Researcher: What is the target?

Modeller: A helix-turn-helix domain-containing protein from Neobacillus, possibly just one domain of it. The site combines a largely aromatic helical surface with neighbouring loops and the N-terminus. Every structure and outcome here is computed, and no binding has been measured.

Researcher: The target sequence is MYYGKYKMGEVIRRLRIEKQLTIEQVAEHCGVKNKYIIQLEEDLHSDIEFTLLWYIASIFDMKPHELFKEIDKGNEDFYRRMREERKKHLFTITEQRRRRKKLDLQKKITHNFKNKHNTHQLKIKNHF

The starting minibinder, 82 residues long, is MSSERLRRRLNYIAFILAFLLYMFSGEKDPEKIAREARREARKGPEGLRRVIRRVERAVRRKPKGREDAFGVLRYAREKLRR

In silico complex, binder last:
Amino acid sequence: MYYGKYKMGEVIRRLRIEKQLTIEQVAEHCGVKNKYIIQLEEDLHSDIEFTLLWYIASIFDMKPHELFKEIDKGNEDFYRRMREERKKHLFTITEQRRRRKKLDLQKKITHNFKNKHNTHQLKIKNHF
Amino acid sequence: MSSERLRRRLNYIAFILAFLLYMFSGEKDPEKIAREARREARKGPEGLRRVIRRVERAVRRKPKGREDAFGVLRYAREKLRR
């Protein structure tokens, strides 16, 4: 794996549209098939040919470092969103566990209260 | 600073530098270049400084695209310092 998992497709698509370029124009300039650019914009490639981003910067009329800066911002935004979703998920799990513990404690208190005061020998059901 | 965030930063710098090495060094095996850059990134910033020096030497020997490559190197150095 050449590149790790860099999310760049959304950024490349946005910039292409802003520059009013078609997929065909970008593909021809880069010397690749249209399908390759479509797959790139969908982040479907596991590896990317190194020269591709240089040629993309060229047809976008951007310095290569400007393109890398935009890709970096998009990746930071993606991972920031992932961290926030993880925090929400962990908070939800933590609250569900707290509610479960409170409910289980309530059941134990109720069960012990019934046993202590139950003179009719009523059955007490435990649920897992 | 999270170590996951630091690792992503170093890996992205490695990606940029491997990109420049392929473009400027004459090496035609992209898997080899990517593997070497990632190995140096795992050693931390010191490893990437060695890769940067290698890229600089390669870029200086090739006049075409040199100015743009130095722009990318400047960006990579700035990210490495943070």

How do they meet?

Modeller: Mainly through binder helices 1 and 4. Helix 1 lies against the target's Y6, F50, W54 and F68, while helix 4 reaches from K63 to D72. Each trial is compared with the parent, the best design so far.

Researcher: Take K79->H in binder helix 4. The lysine rests against the target's D72 and forms a salt bridge with it.

Modeller: This is predicted to impair binding, and no reliable pose emerges. Histidine is shorter and mostly neutral, so it probably gives up the salt bridge without compensation.

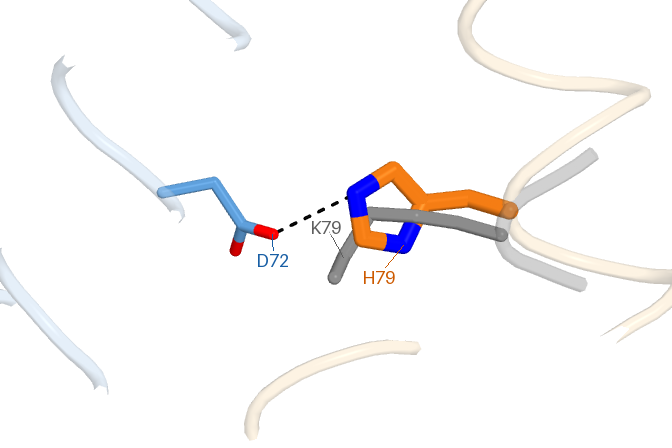
K79->H beside the target's D72, with the old side chain gray, the new one orange and target residues blue. Here and below, any dashes link polar atoms that lie close in one sampled model; some don't hold up in repeat predictions, and the text doesn't count them.

Researcher: What about I16->W in helix 1, where isoleucine touches the target's F68?

Modeller: Predicted binding is greatly impaired, with the binder's placement uncertain. Tryptophan's double ring may be too large for the space beside F68.

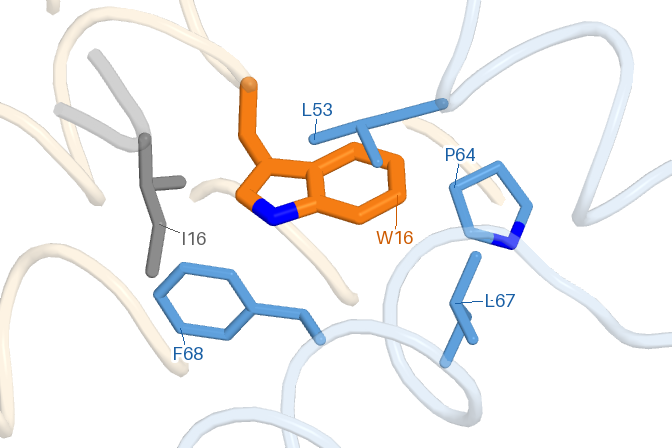
I16->W with target residues L53, P64, L67 and F68.

Researcher: Next, R8->K with L20->V, both in helix 1. R8 lies on the target's Y79, near the like-charged R83, and L20 meets its W54.

Modeller: The pair is predicted to impair binding and gives no dependable pose. Lysine lacks arginine's flat end for stacking on a ring, and valine has less reach than leucine. Either could be responsible.

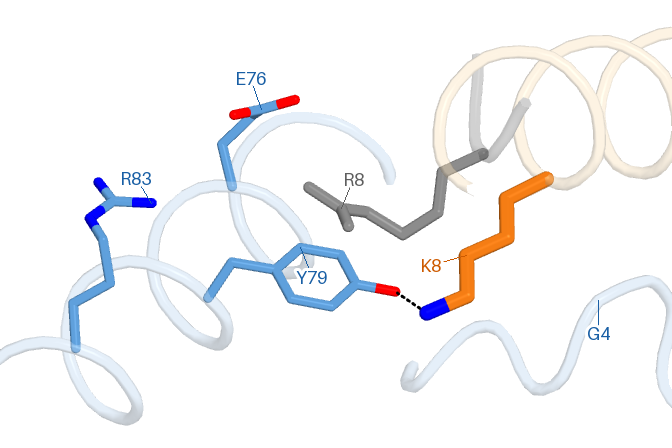
R8->K with target residues E76, Y79 and R83.

Researcher: And E4->Q with Y12->L, in the same helix? E4 has no stable contact. Y12 touches the target's Y6, I71 and D72, and makes backbone hydrogen bonds involving Y6 and F68.

Modeller: Binding is expected to be impaired, and the pose is unresolved. Y12 has more contacts to lose, but this trial cannot separate the two substitutions.

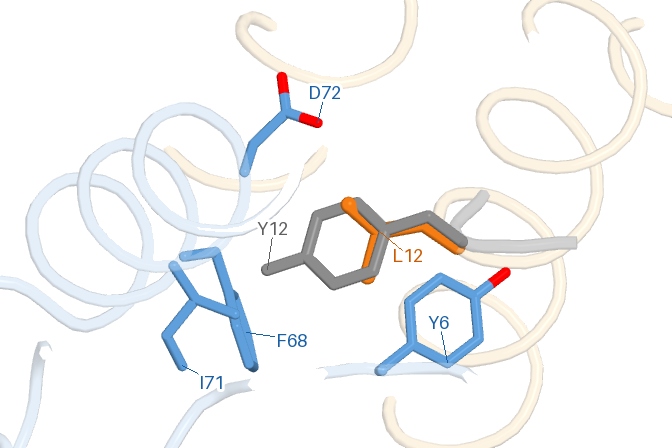
Y12->L with target residues Y6, F68, I71 and D72.

Researcher: Consider F15->Y with Y22->F, also in helix 1. F15 sits among the target's Y3, Y6, L53 and F68, while Y22 leans on its F50.

Modeller: Together they are predicted to impair binding, leaving no trustworthy pose. A hydroxyl at 15 might be buried without a partner, though removing the one at 22 could also matter.

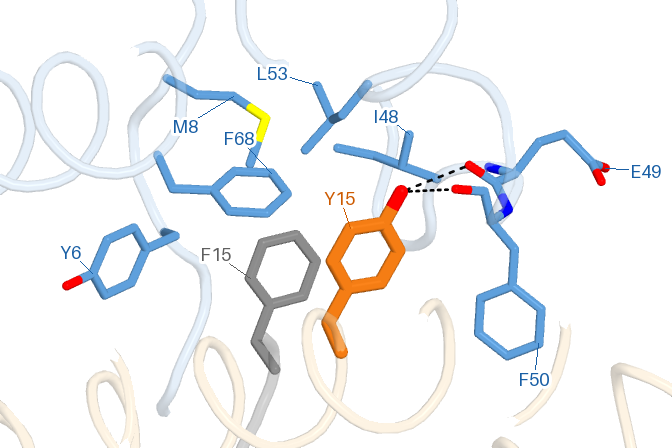
F15->Y with target residues including Y6, F50, L53 and F68.

Researcher: What does A18->V do? That helix 1 alanine lies against the target's F50.

Modeller: It is predicted to impair binding severely, and the model cannot place the binder with confidence. Branched valine may crowd F50, and it also suits a helix less well than alanine.

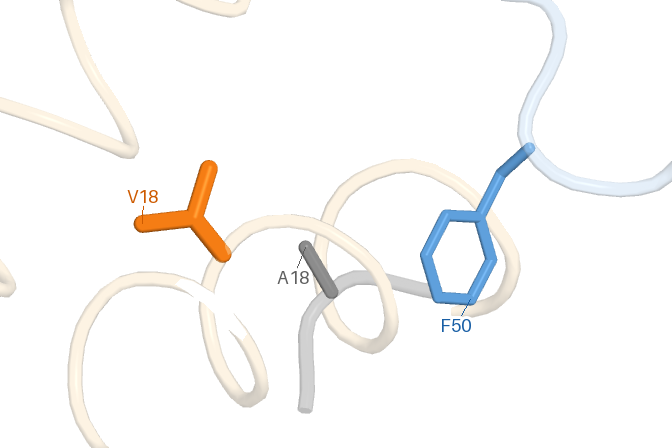
A18->V beside the target's F50.

Researcher: Now Y12->L alone, replacing the tyrosine that contacts the target's Y6, F68, I71 and D72.

Modeller: That is enough to impair predicted binding, again without a settled pose. Leucine has neither a ring nor a hydroxyl, so it probably loses both packing and the hydrogen bond to F68's backbone.

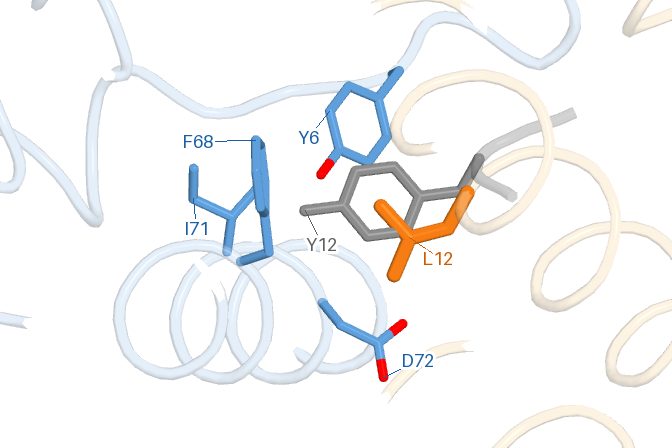
Y12->L alone, with target residues Y6, F68, I71 and D72.

Researcher: How about R74->M with Y75->M in helix 4? R74 has no lasting contact. Y75 rests on the target's F68 and K69 and hydrogen-bonds to D72.

Modeller: The prediction is sharply impaired binding, with no credible pose. Flexible methionine may replace the ring poorly, but the loss of R74 could contribute.

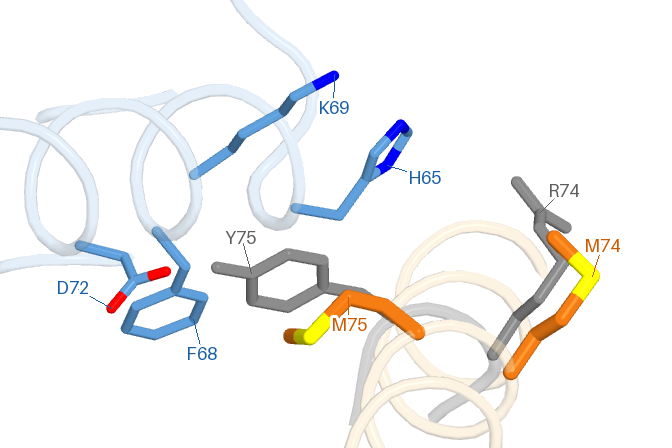
Y75->M and R74->M laid onto the parent's pose, with target residues H65, F68, K69 and D72.

Researcher: And Y75->F, replacing that same tyrosine beside the target's F68, K69 and D72?

Modeller: It is predicted to improve binding and becomes the parent. F75 packs against all three, so the ring seems to matter more than the hydrogen bond. The pose moves too. Binder R8 leaves the target's R83 and meets K5, and binder F15 gains M1 and I48, although N11 loses its backbone hydrogen bond to the target's Y6.

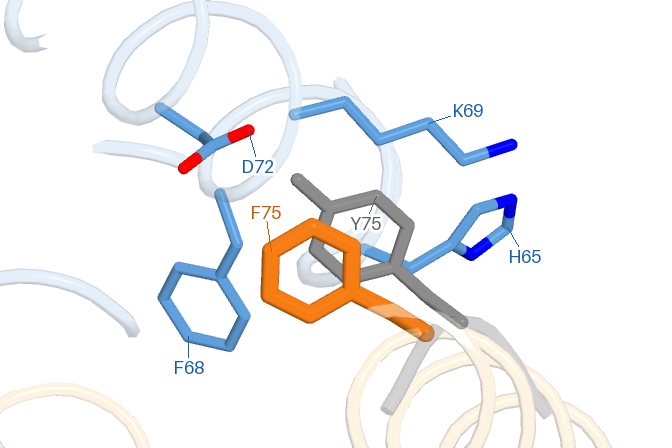
Y75->F with target residues H65, F68, K69 and D72.

Researcher: What of G71->N in helix 4, where glycine only grazes the target's H65?

Modeller: The model predicts impaired binding. N71 settles against H65, but binder D68 loses both its salt bridge to the target's K63 and its contact with P64, and binder V72 leaves W54. Here the new contact may cost more than it brings.

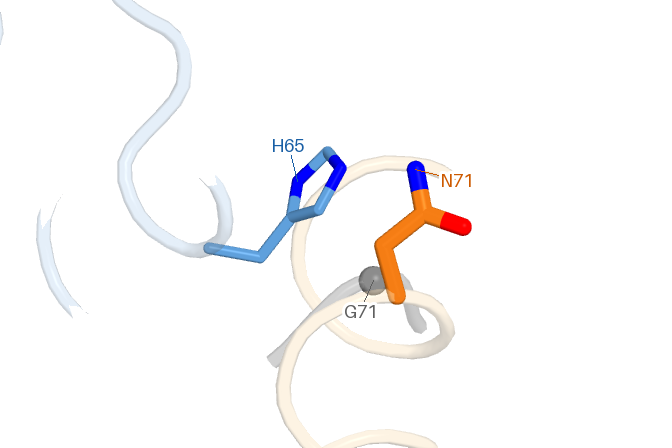
G71->N beside the target's H65.

Researcher: Suppose I16->V trims the isoleucine touching the target's F68.

Modeller: Predicted binding is essentially unchanged, so the parent stays. Valine still reaches F68, while the pose shifts, restoring backbone hydrogen bonds to the target's Y6 but losing binder F15's contacts with M1 and I48. This position apparently tolerates a little less bulk, but not tryptophan's.

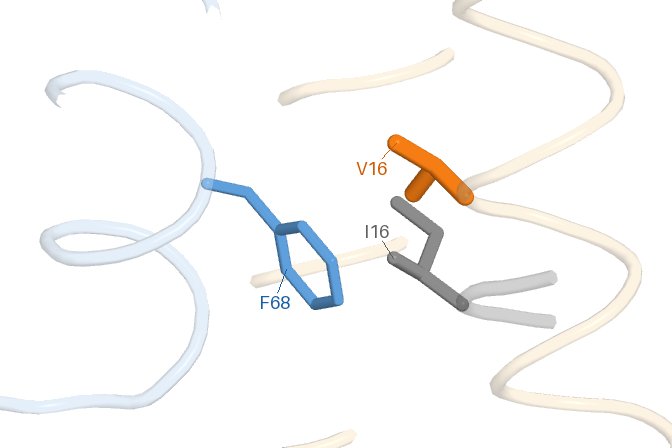
I16->V beside the target's F68.

Researcher: Now R7->E in helix 1 with G71->N. R7 has no regular target contact, and G71 just brushes the target's H65.

Modeller: The combination is predicted to improve binding, and both substitutions carry forward. N71 packs against H65 and binder I33 gains the target's F50, while E7 makes no steady contact. Since G71->N alone fared worse, R7->E makes the difference in this pairing. The contacts don't explain why, though it may ease repulsion within the arginine-rich binder.

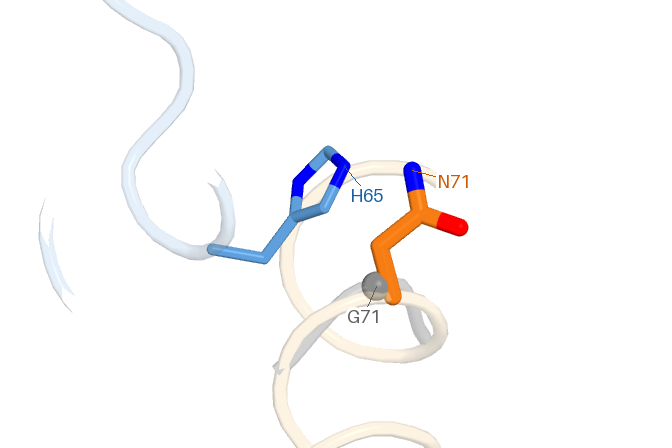
G71->N, from the trial with R7->E, beside the target's H65.

Researcher: What about A34->L in helix 2? The alanine touches the target's M1.

Modeller: It is expected to impair binding greatly. L34 meets the target's F50 instead, and the pose changes. Binder F15 loses I48 and E49, while binder R5 and R8 come near the target's positive R83. The larger side chain probably pushes the interface out of register.

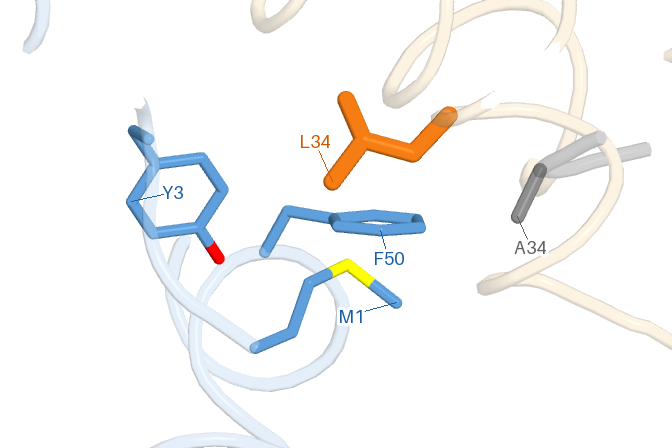
A34->L with target residues M1, Y3 and F50.

Researcher: Take N11->M with Y12->M. N11 skims the target's Y3. Y12 now touches its Y6 and I71 and hydrogen-bonds to F68's backbone.

Modeller: Predicted binding is heavily impaired. M11 still only skims Y3, and M12 contacts Y6, D72 and N75 without the hydrogen bond. In the shifted pose, binder R5 loses a salt bridge to the target's E76, and R8 leaves K5 and Y6. Losing the tyrosine is a plausible cause, but the pair cannot establish that.

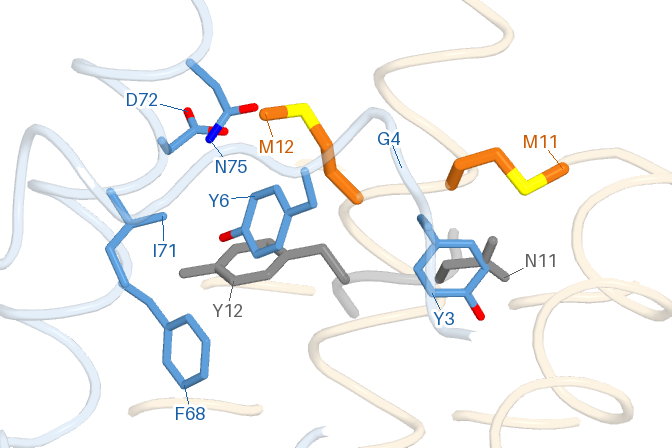
Y12->M and N11->M with target residues including Y3, Y6, D72 and N75.

Researcher: Then Y12->M by itself, replacing those same contacts with the target's Y6, I71 and F68?

Modeller: That alone is predicted to impair binding greatly, and no firm pose results. As with leucine, hydrophobicity seems insufficient. The site probably needs the ring, the hydroxyl or both.

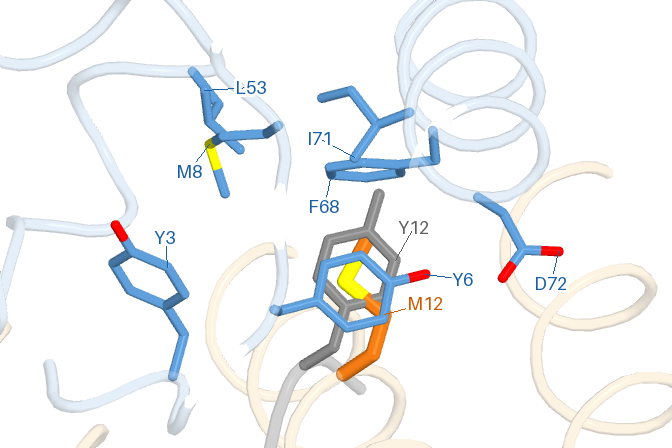
Y12->M with target residues including Y6, F68, I71 and D72.

Researcher: And K79->L, replacing the lysine that salt-bridges to the target's D72?

Modeller: It is predicted to improve binding and joins the parent. L79 hardly contacts D72, but binder R82 now forms a salt bridge with it. Leucine favors helices more than histidine does and may help position R82. The histidine trial had a different parent, however, so the comparison is imperfect.

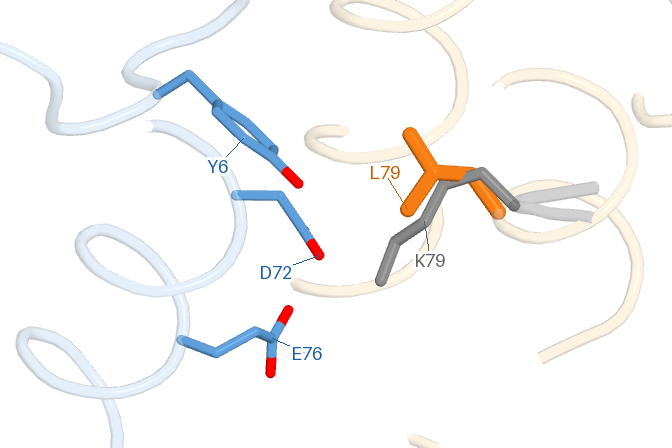
K79->L with target residues Y6, D72 and E76.

Researcher: What happens with F15->V? The ring now contacts the target's M1, Y3, I48, E49, F50 and L53.

Modeller: Binding is predicted to be impaired. V15 keeps only Y3 and F50, and binder A18 loses the target's M1. Valine is probably too small to fill this pocket.

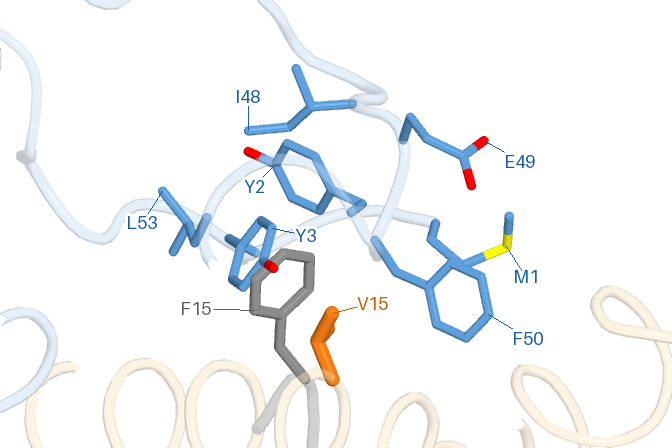
F15->V with target residues including M1, Y3, I48, F50 and L53.

Researcher: Which design comes out best overall?

Modeller: The one carrying R7->E, G71->N, Y75->F and K79->L. It is predicted to bind far better than the starting design, and its modelled interface is confident.

Its sequence is MSSERLERRLNYIAFILAFLLYMFSGEKDPEKIAREARREARKGPEGLRRVIRRVERAVRRKPKGREDAFNVLRFARELLRR

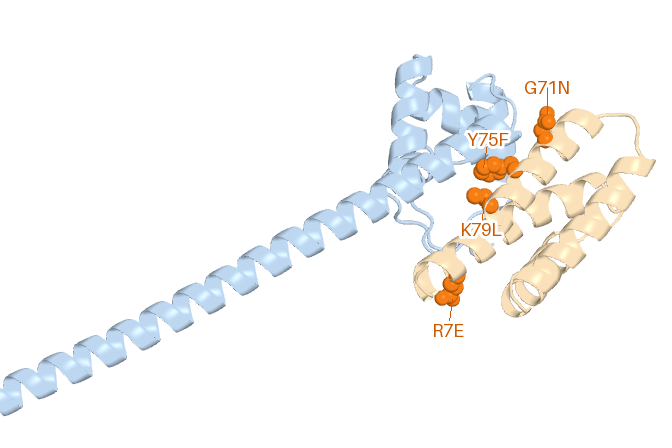
The final complex, with the target pale blue, the binder pale orange and side chains that differ from the start as orange spheres.

Researcher: So what does this target want from a binder?

Modeller: The predictions favor aromatic anchors. Binder Y12 packs against the target's Y6 and I71 and hydrogen-bonds to F68's backbone, F15 fills the pocket around Y3, F50 and L53, and F75 covers F68 and K69. F19 and V72, never varied, add hydrophobic contacts with the target's W54 and F68 respectively.

Nearby, they favor compact side chains: alanine at binder positions 18 and 34, and isoleucine or valine at 16. Around the edge, binder R5, D68 and R82 pair with the target's E76, K63 and D72. Leucine is preferred at 79, and asparagine at 71 is favored only alongside E7.

The predictions argue against extra bulk at 16, 18 or 34, and against trading the rings at 12 or 15 for aliphatic side chains.